The target is a nucleotidyltransferase substrate binding protein from Pasteurellaceae: MEQQDIRWKQRFENYQHAVAYLKDDVEKYADTDLDIIKKGIIQSFEIAHELAWKVMQDYLKYQGLLDANGPRNVTRIAFQYELIFEGHHWMEMLNSRNMTVHTYDAQILLKEFEKIVHIYLPLFLALEKRMMELWQKSLD

The starting binder is an antibody Fv: VH: EVQLVESGGGLVQPGGSLRLSCAASGLSLSEYRFRWVRQAPGKGLEWVSLISAEGRTYYADSVKGRFIISRHNSKNILYLQMNSLRAEDTAVYFCARVGQPQALDVWGQGTAVTVSA VL: DIQLTQSPSFLSASVGDRVTITCRASQGIYMSLAWYQQKPGRAPKLLIYAASILESGVPSRFSGSGSGTVFTLTISSLQPEDFATYYCQQYYSKSVTFGQGTKLEIK

Numbering runs sequentially along each chain, not by an antibody scheme, and binder residues are marked VH or VL. Nothing here is measured: every structure and every effect on binding is a model's prediction.

The site has two parts. VH meets a charged helix and loop running from target Lys23 to Asp33, where VH Arg33 and Arg56 form salt bridges with target Asp31 and Asp33, respectively. VL covers a more hydrophobic helical surface that includes target His118, Ile119, Pro122, Leu123 and Leu125. CDR-H3 touches both parts.

Each trial applies its swaps to the working design, the best so far, beginning with the starting binder.

Trial 1. Is VL Y30R/Y91P favourable or unfavourable for binding?

Result: Predicted to be unfavourable, so the working design stands. VL Arg30 rests against target Ile119 as the tyrosine did, and VL position 91 only grazes target His118 either way. Elsewhere, VH Gln102 loses its contact with target Ala30. Proline may reshape CDR-L3 and disturb its neighbour, but the two swaps cannot be separated.

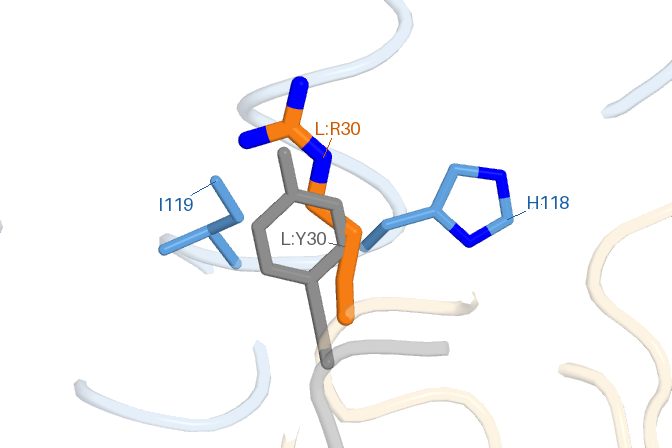
VL Y30R beside target His118 and Ile119, with the old side chain gray, the new one orange and target residues blue. Each close-up shows one of several predicted models, with close polar atoms joined by dashes; the description keeps to bonds found in a majority of the models.

Trial 2. Would VH R33H/G99S with VL S32A change how strongly the binder holds the target?

Result: Yes, far weaker binding is predicted, and the swaps are dropped. No reliable pose emerges, so only the old contacts offer clues. VH Arg33 pairs with target Asp31, lies against Lys28 and hydrogen-bonds to the Glu27 backbone, while VL Ser32 hydrogen-bonds to target His118. Shorter, mostly neutral histidine probably cannot replace arginine, and alanine has no hydroxyl. Serine also adds bulk at VH Gly99, close to target Glu27.

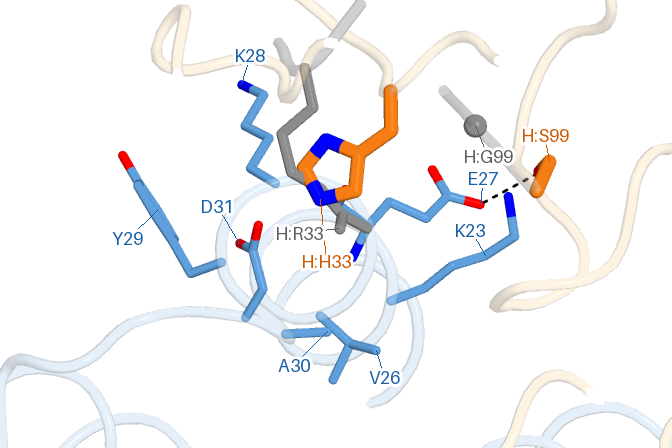
VH R33H/G99S beside target Lys23 and the stretch from Val26 to Asp31.

Trial 3. What does VH R33L with VL Y49K do to complex formation?

Result: It is predicted to be strongly disfavoured, and neither swap is kept. Again the binder cannot be placed with confidence. Leucine offers neither the charge nor the side-chain hydrogen bonds of VH Arg33, a plausible cause. However, the new lysine in the VL framework might also be repelled by target Lys23, which the tyrosine brushes.

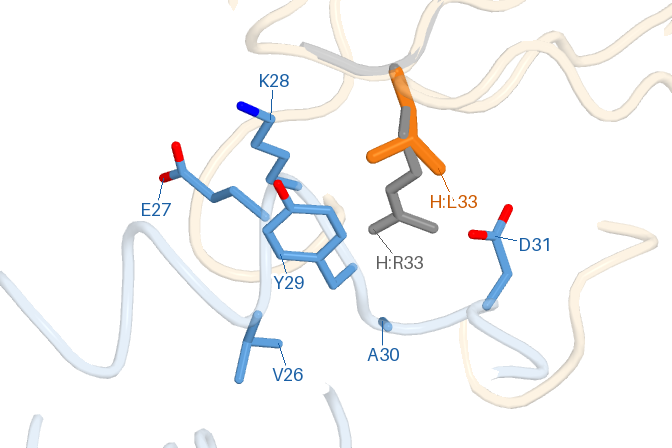
VH R33L laid onto the earlier design's pose, beside target Val26 through Asp31.

Trial 4. Can VH E31D with VL S32A be regarded as beneficial for engaging the target?

Result: No, it is modelled as detrimental and is set aside. Either acid at VH position 31 only skims target Lys28. The clearer change is in CDR-L1, where VL Ala32 gives up the hydrogen bond to target His118 and finds no lasting replacement, suggesting that the serine hydroxyl matters.

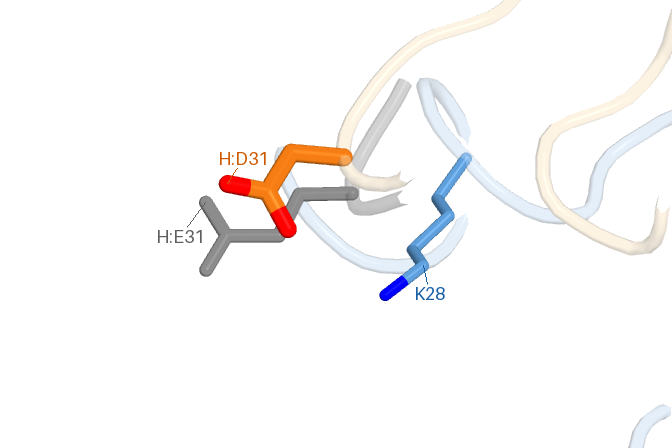
VH E31D beside target Lys28.

Trial 5. Is VL Y30K/I53R/Y91W favourable or unfavourable for binding?

Result: Strongly unfavourable in the prediction, so nothing carries forward. The new contacts are unknown because the pose is uncertain. VL Tyr30 and Ile53 originally lie against target Ile119 and Leu125, respectively, and charged replacements may suit these hydrophobic partners poorly. The tryptophan could also crowd the space near target His118.

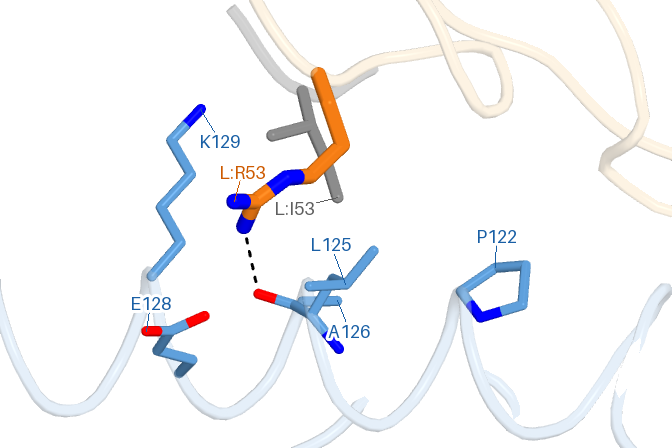
VL I53R near target Pro122, Leu125, Ala126, Glu128 and Lys129.

Trial 6. Would VH R56K with VL M31Y bind any differently from the working design?

Result: Yes, it is predicted to bind more strongly and becomes the working design. VH Lys56 keeps the salt bridge to target Asp33. VL Tyr31 retains methionine's contacts with target Pro122 and Leu123, trades Phe85 for Ile119 and Glu86, and hydrogen-bonds to Glu86. Neighbouring VL Tyr30 gains contact with target His118. A ring tipped with a hydroxyl seems suited to this hydrophobic patch with a polar rim, although the swap is not tested alone.

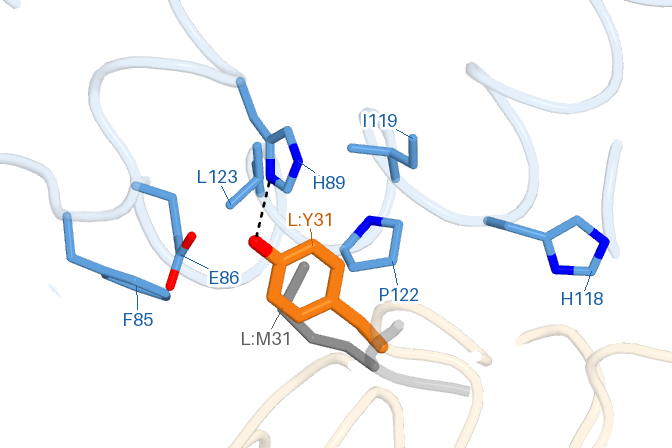
VL M31Y among target Phe85, Glu86, Ile119, Pro122 and Leu123.

Trial 7. How does VH Q102F with VL Y92Q/K94N affect complex formation?

Result: It is predicted to be disfavoured, and the working design stays. VH Phe102 extends glutamine's contact with target Ala30 to Val26 and Val117, but VL Gln92 largely loses tyrosine's packing against target His118. VL position 94 remains marginal. Target Asp31 gains hydrogen bonds from VH Lys56 and Tyr58 while losing its salt bridge to VH Arg33, and both CDR-L1 tyrosines lose some packing. These losses may outweigh the gains.

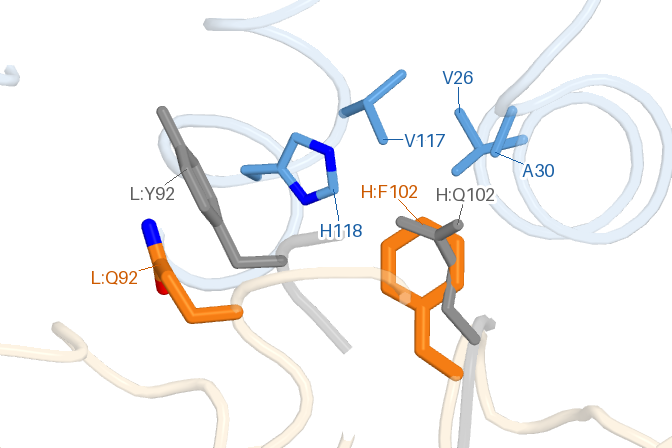
VH Q102F and VL Y92Q with target Val26, Ala30, Val117 and His118.

Trial 8. Is VH S30Y/E54W/K56R beneficial for engaging the target?

Result: No, it is computed to be highly detrimental and is discarded. VH Tyr30 loses serine's faint contact with target Lys28, and the restored VH Arg56 still pairs with target Asp33. VH Trp54 removes a like-charge approach to target Asp31 and lies along Tyr29, Asp31 and Thr32, but forfeits glutamate's hydrogen bond to Thr32. That loss, or the added bulk, may be responsible.

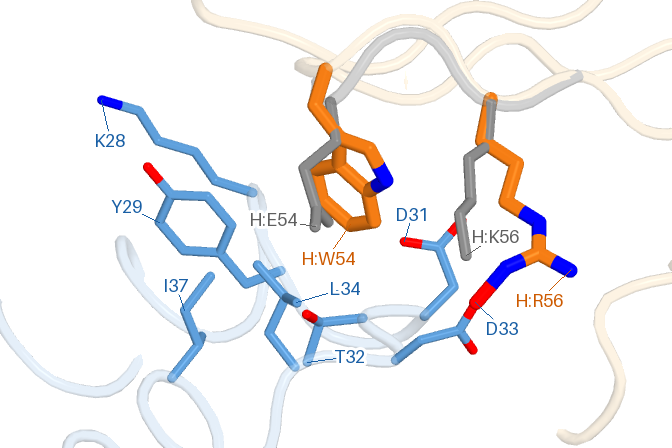
VH E54W/K56R beside target Tyr29, Asp31, Thr32 and Asp33.

Trial 9. Is VH V98N/G99Y with VL Y30F favourable or unfavourable for binding?

Result: Predicted to be very unfavourable, so it is not adopted. VH Tyr99 presses against target Glu27, which glycine hardly reached, while VH position 98 stays peripheral. VH Gln102 gains a backbone hydrogen bond to target Glu27, but VH Arg33 loses its bond to that residue and VH Pro101 leaves target Val26, suggesting that the ring displaces its neighbours. VL Phe30 keeps target Ile119 and exchanges His118 for His89.

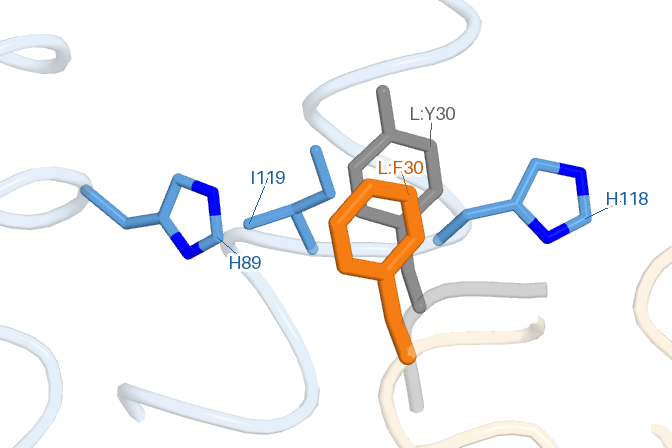
VL Y30F beside target His89, His118 and Ile119.

Trial 10. Would VL Y49H/Y92Q alter the strength of binding?

Result: Yes, weaker binding is expected, and the working design is unchanged. VL position 49 stays at the fringe of target Lys23 and Leu125. VL Gln92 keeps contact with target His118 and adds a backbone hydrogen bond, while VH Pro101 gains target Lys23. These contacts do not explain the decline.

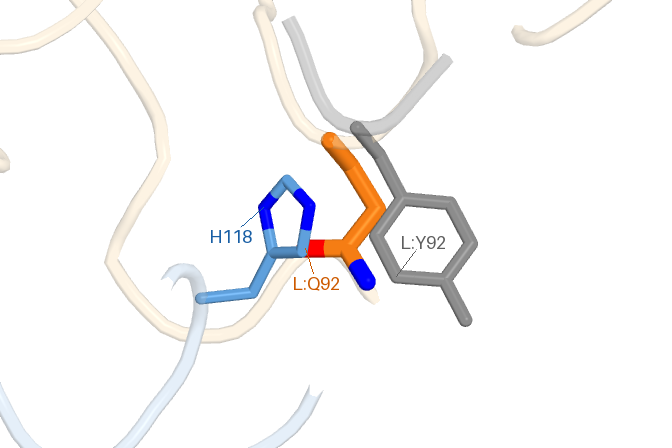
VL Y92Q beside target His118.

Trial 11. What does VH Q102L with VL Y91S do to complex formation?

Result: It is predicted to be favoured, and both swaps join the working design. Where glutamine touched target Ala30, VH Leu102 settles against target Val117, a natural hydrophobic match. VL Ser91, like the tyrosine, scarcely meets target His118, though its small size might make room for CDR-H3. VH Glu31 also gains a salt bridge to target Lys28. Either swap could account for the improvement.

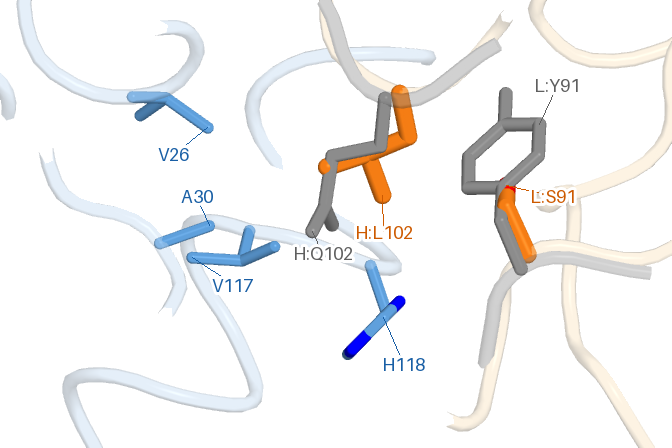
VH Q102L and VL Y91S with target Val26, Ala30, Val117 and His118.

Trial 12. Can VH E31Q/Y32H with VL I53W be counted as beneficial for engagement?

Result: No, the prediction is detrimental, and the swaps are left behind. VH Gln31 reduces the salt bridge with target Lys28 to a hydrogen bond, and VH His32 loses a glancing contact with target Glu27. VL Trp53 keeps target Leu125 and Lys129 but not Ala126, while VL Tyr31 and Ala50 lose target Ile119 and Pro122, respectively. Both the missing charge and the larger ring may contribute.

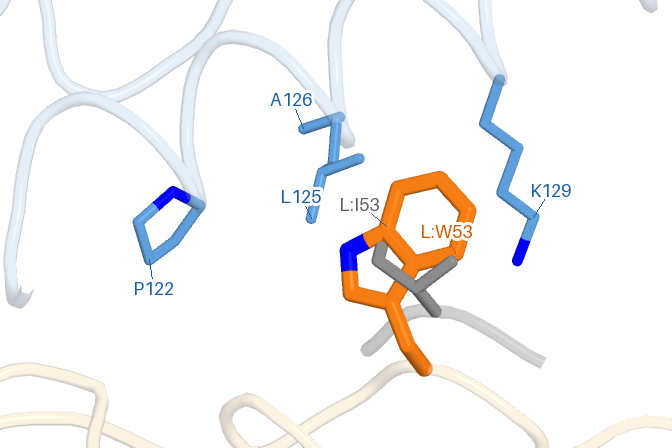
VL I53W beside target Pro122, Leu125, Ala126 and Lys129.

Trial 13. Is VH L50I/V98I favourable or unfavourable for binding?

Result: Unfavourable in the model, so the working design holds. Before and after, VH positions 50 and 98 only brush target Asp31 and Glu27, respectively. Yet VH Pro101 shifts from target Val26 and Glu27 to Lys23 and Leu125, and VL Lys94 loses its packing against target Asp31. Even conservative swaps appear able to move the loops they support.

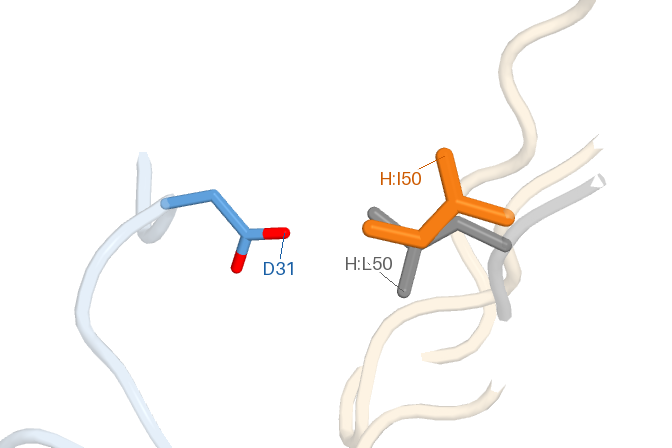
VH L50I near target Asp31.

Trial 14. Would VH S52N/G99T bind any differently from the working design?

Result: Yes, it is predicted to bind much more weakly and is rejected. Both positions go from slight contact to hydrogen bonding, VH Asn52 with target Asp31 and VH Thr99 with target Glu27. Meanwhile, VH Glu31 loses its salt bridge to target Lys28, and VH Pro101 leaves target Val26 and Glu27. The new bonds seem to come at the expense of the existing fit.

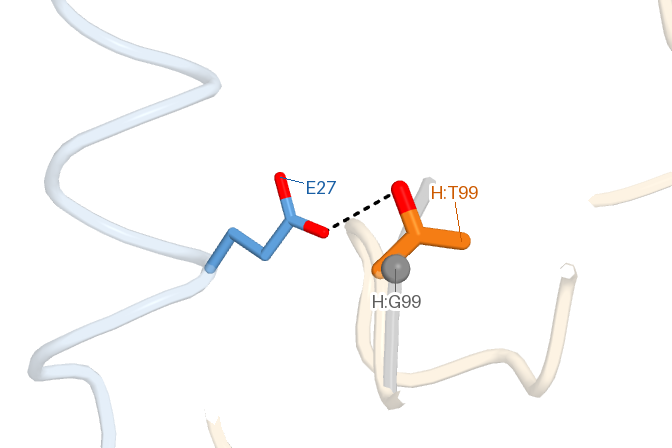
VH G99T beside target Glu27.

Trial 15. How does VH E31D/Q100G/P101V affect complex formation?

Result: It is predicted to be favoured, giving a new working design. VH Asp31 preserves the salt bridge to target Lys28. VH Gly100 gives up glutamine's hydrogen bond to target Lys23 but keeps its backbone bond to Glu27. VH Val101 retains target Leu121, trades packing against Val26 and Glu27 for Lys23, and adds a backbone hydrogen bond to Glu27. VL Tyr49 also closes in on target Lys23. Valine has the backbone NH that proline lacks, which may explain the gain, though no swap is isolated.

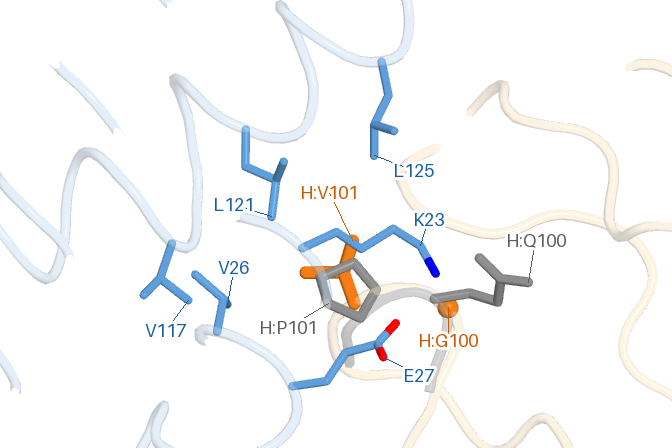
VH Q100G/P101V among target Lys23, Val26, Glu27 and Leu121.

Trial 16. Can VH Y58L with VL I53M be regarded as beneficial for engaging the target?

Result: No, it is predicted to be inconsequential and is not kept. VH Leu58 loses tyrosine's contact with target Asp31, while VH Lys56 gains a hydrogen bond to that residue's backbone. VL Met53 keeps target Leu125 and adds Ala126. These changes may be minor, or may cancel.

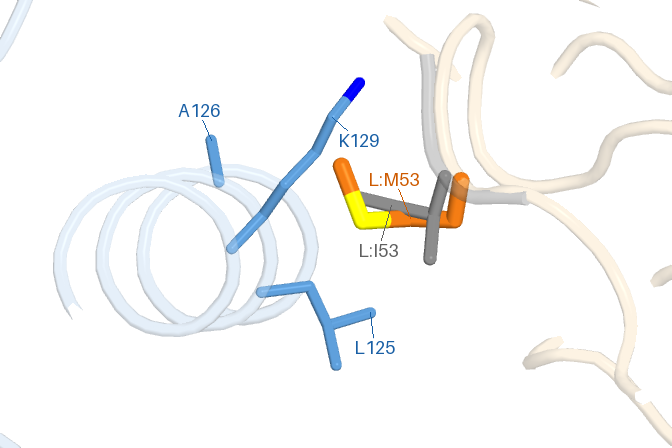
VL I53M beside target Leu125, Ala126 and Lys129.

The best design overall comes from trial 15 and carries VH E31D/R56K/Q100G/P101V/Q102L and VL M31Y/Y91S. It is predicted to bind far better than the start, with a confidently modelled interface.

Its sequence is: VH: EVQLVESGGGLVQPGGSLRLSCAASGLSLSDYRFRWVRQAPGKGLEWVSLISAEGKTYYADSVKGRFIISRHNSKNILYLQMNSLRAEDTAVYFCARVGGVLALDVWGQGTAVTVSA VL: DIQLTQSPSFLSASVGDRVTITCRASQGIYYSLAWYQQKPGRAPKLLIYAASILESGVPSRFSGSGSGTVFTLTISSLQPEDFATYYCQQSYSKSVTFGQGTKLEIK

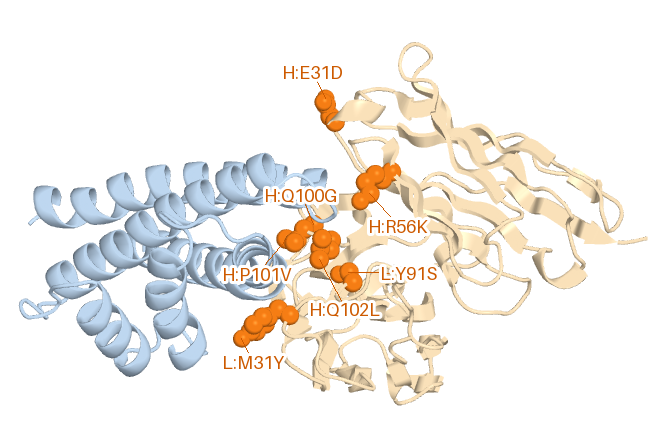
The final complex, with the target pale blue, the binder pale orange and side chains that differ from the start as orange spheres.

What, then, does this target want? Because swaps always come in groups, each preference is an inference. Along the charged helix and loop, the predictions favour complementary partners: an acid at VH 31 for target Lys28, arginine at VH 33 for target Asp31 and the Glu27 backbone, and a positive side chain at VH 56 for target Asp33. VH Glu54 supplies a hydrogen bond to target Thr32. In CDR-H3, they favour glycine at VH 99, backbone hydrogen bonds from VH 100 and 101 to target Glu27, and aliphatic side chains at VH 101 and 102 for target Leu121 and Val117.

On the more hydrophobic surface, they favour tyrosines at VL 30, 31 and 92 around target His118 and Ile119, with VL Tyr31 also bonding to target Glu86 and His89. VL Ser32 offers a hydroxyl to target His118, and a medium-sized hydrophobic residue at VL 53 covers target Leu125.

The predictions argue against replacing VH Arg33 or VL Ser32, enlarging VH Gly99, placing tryptophan at VH 54, or putting a positive charge or a large ring at VL 53. They also warn against gaining a new contact at the cost of the established bonds to target Glu27, Lys28 and Asp31.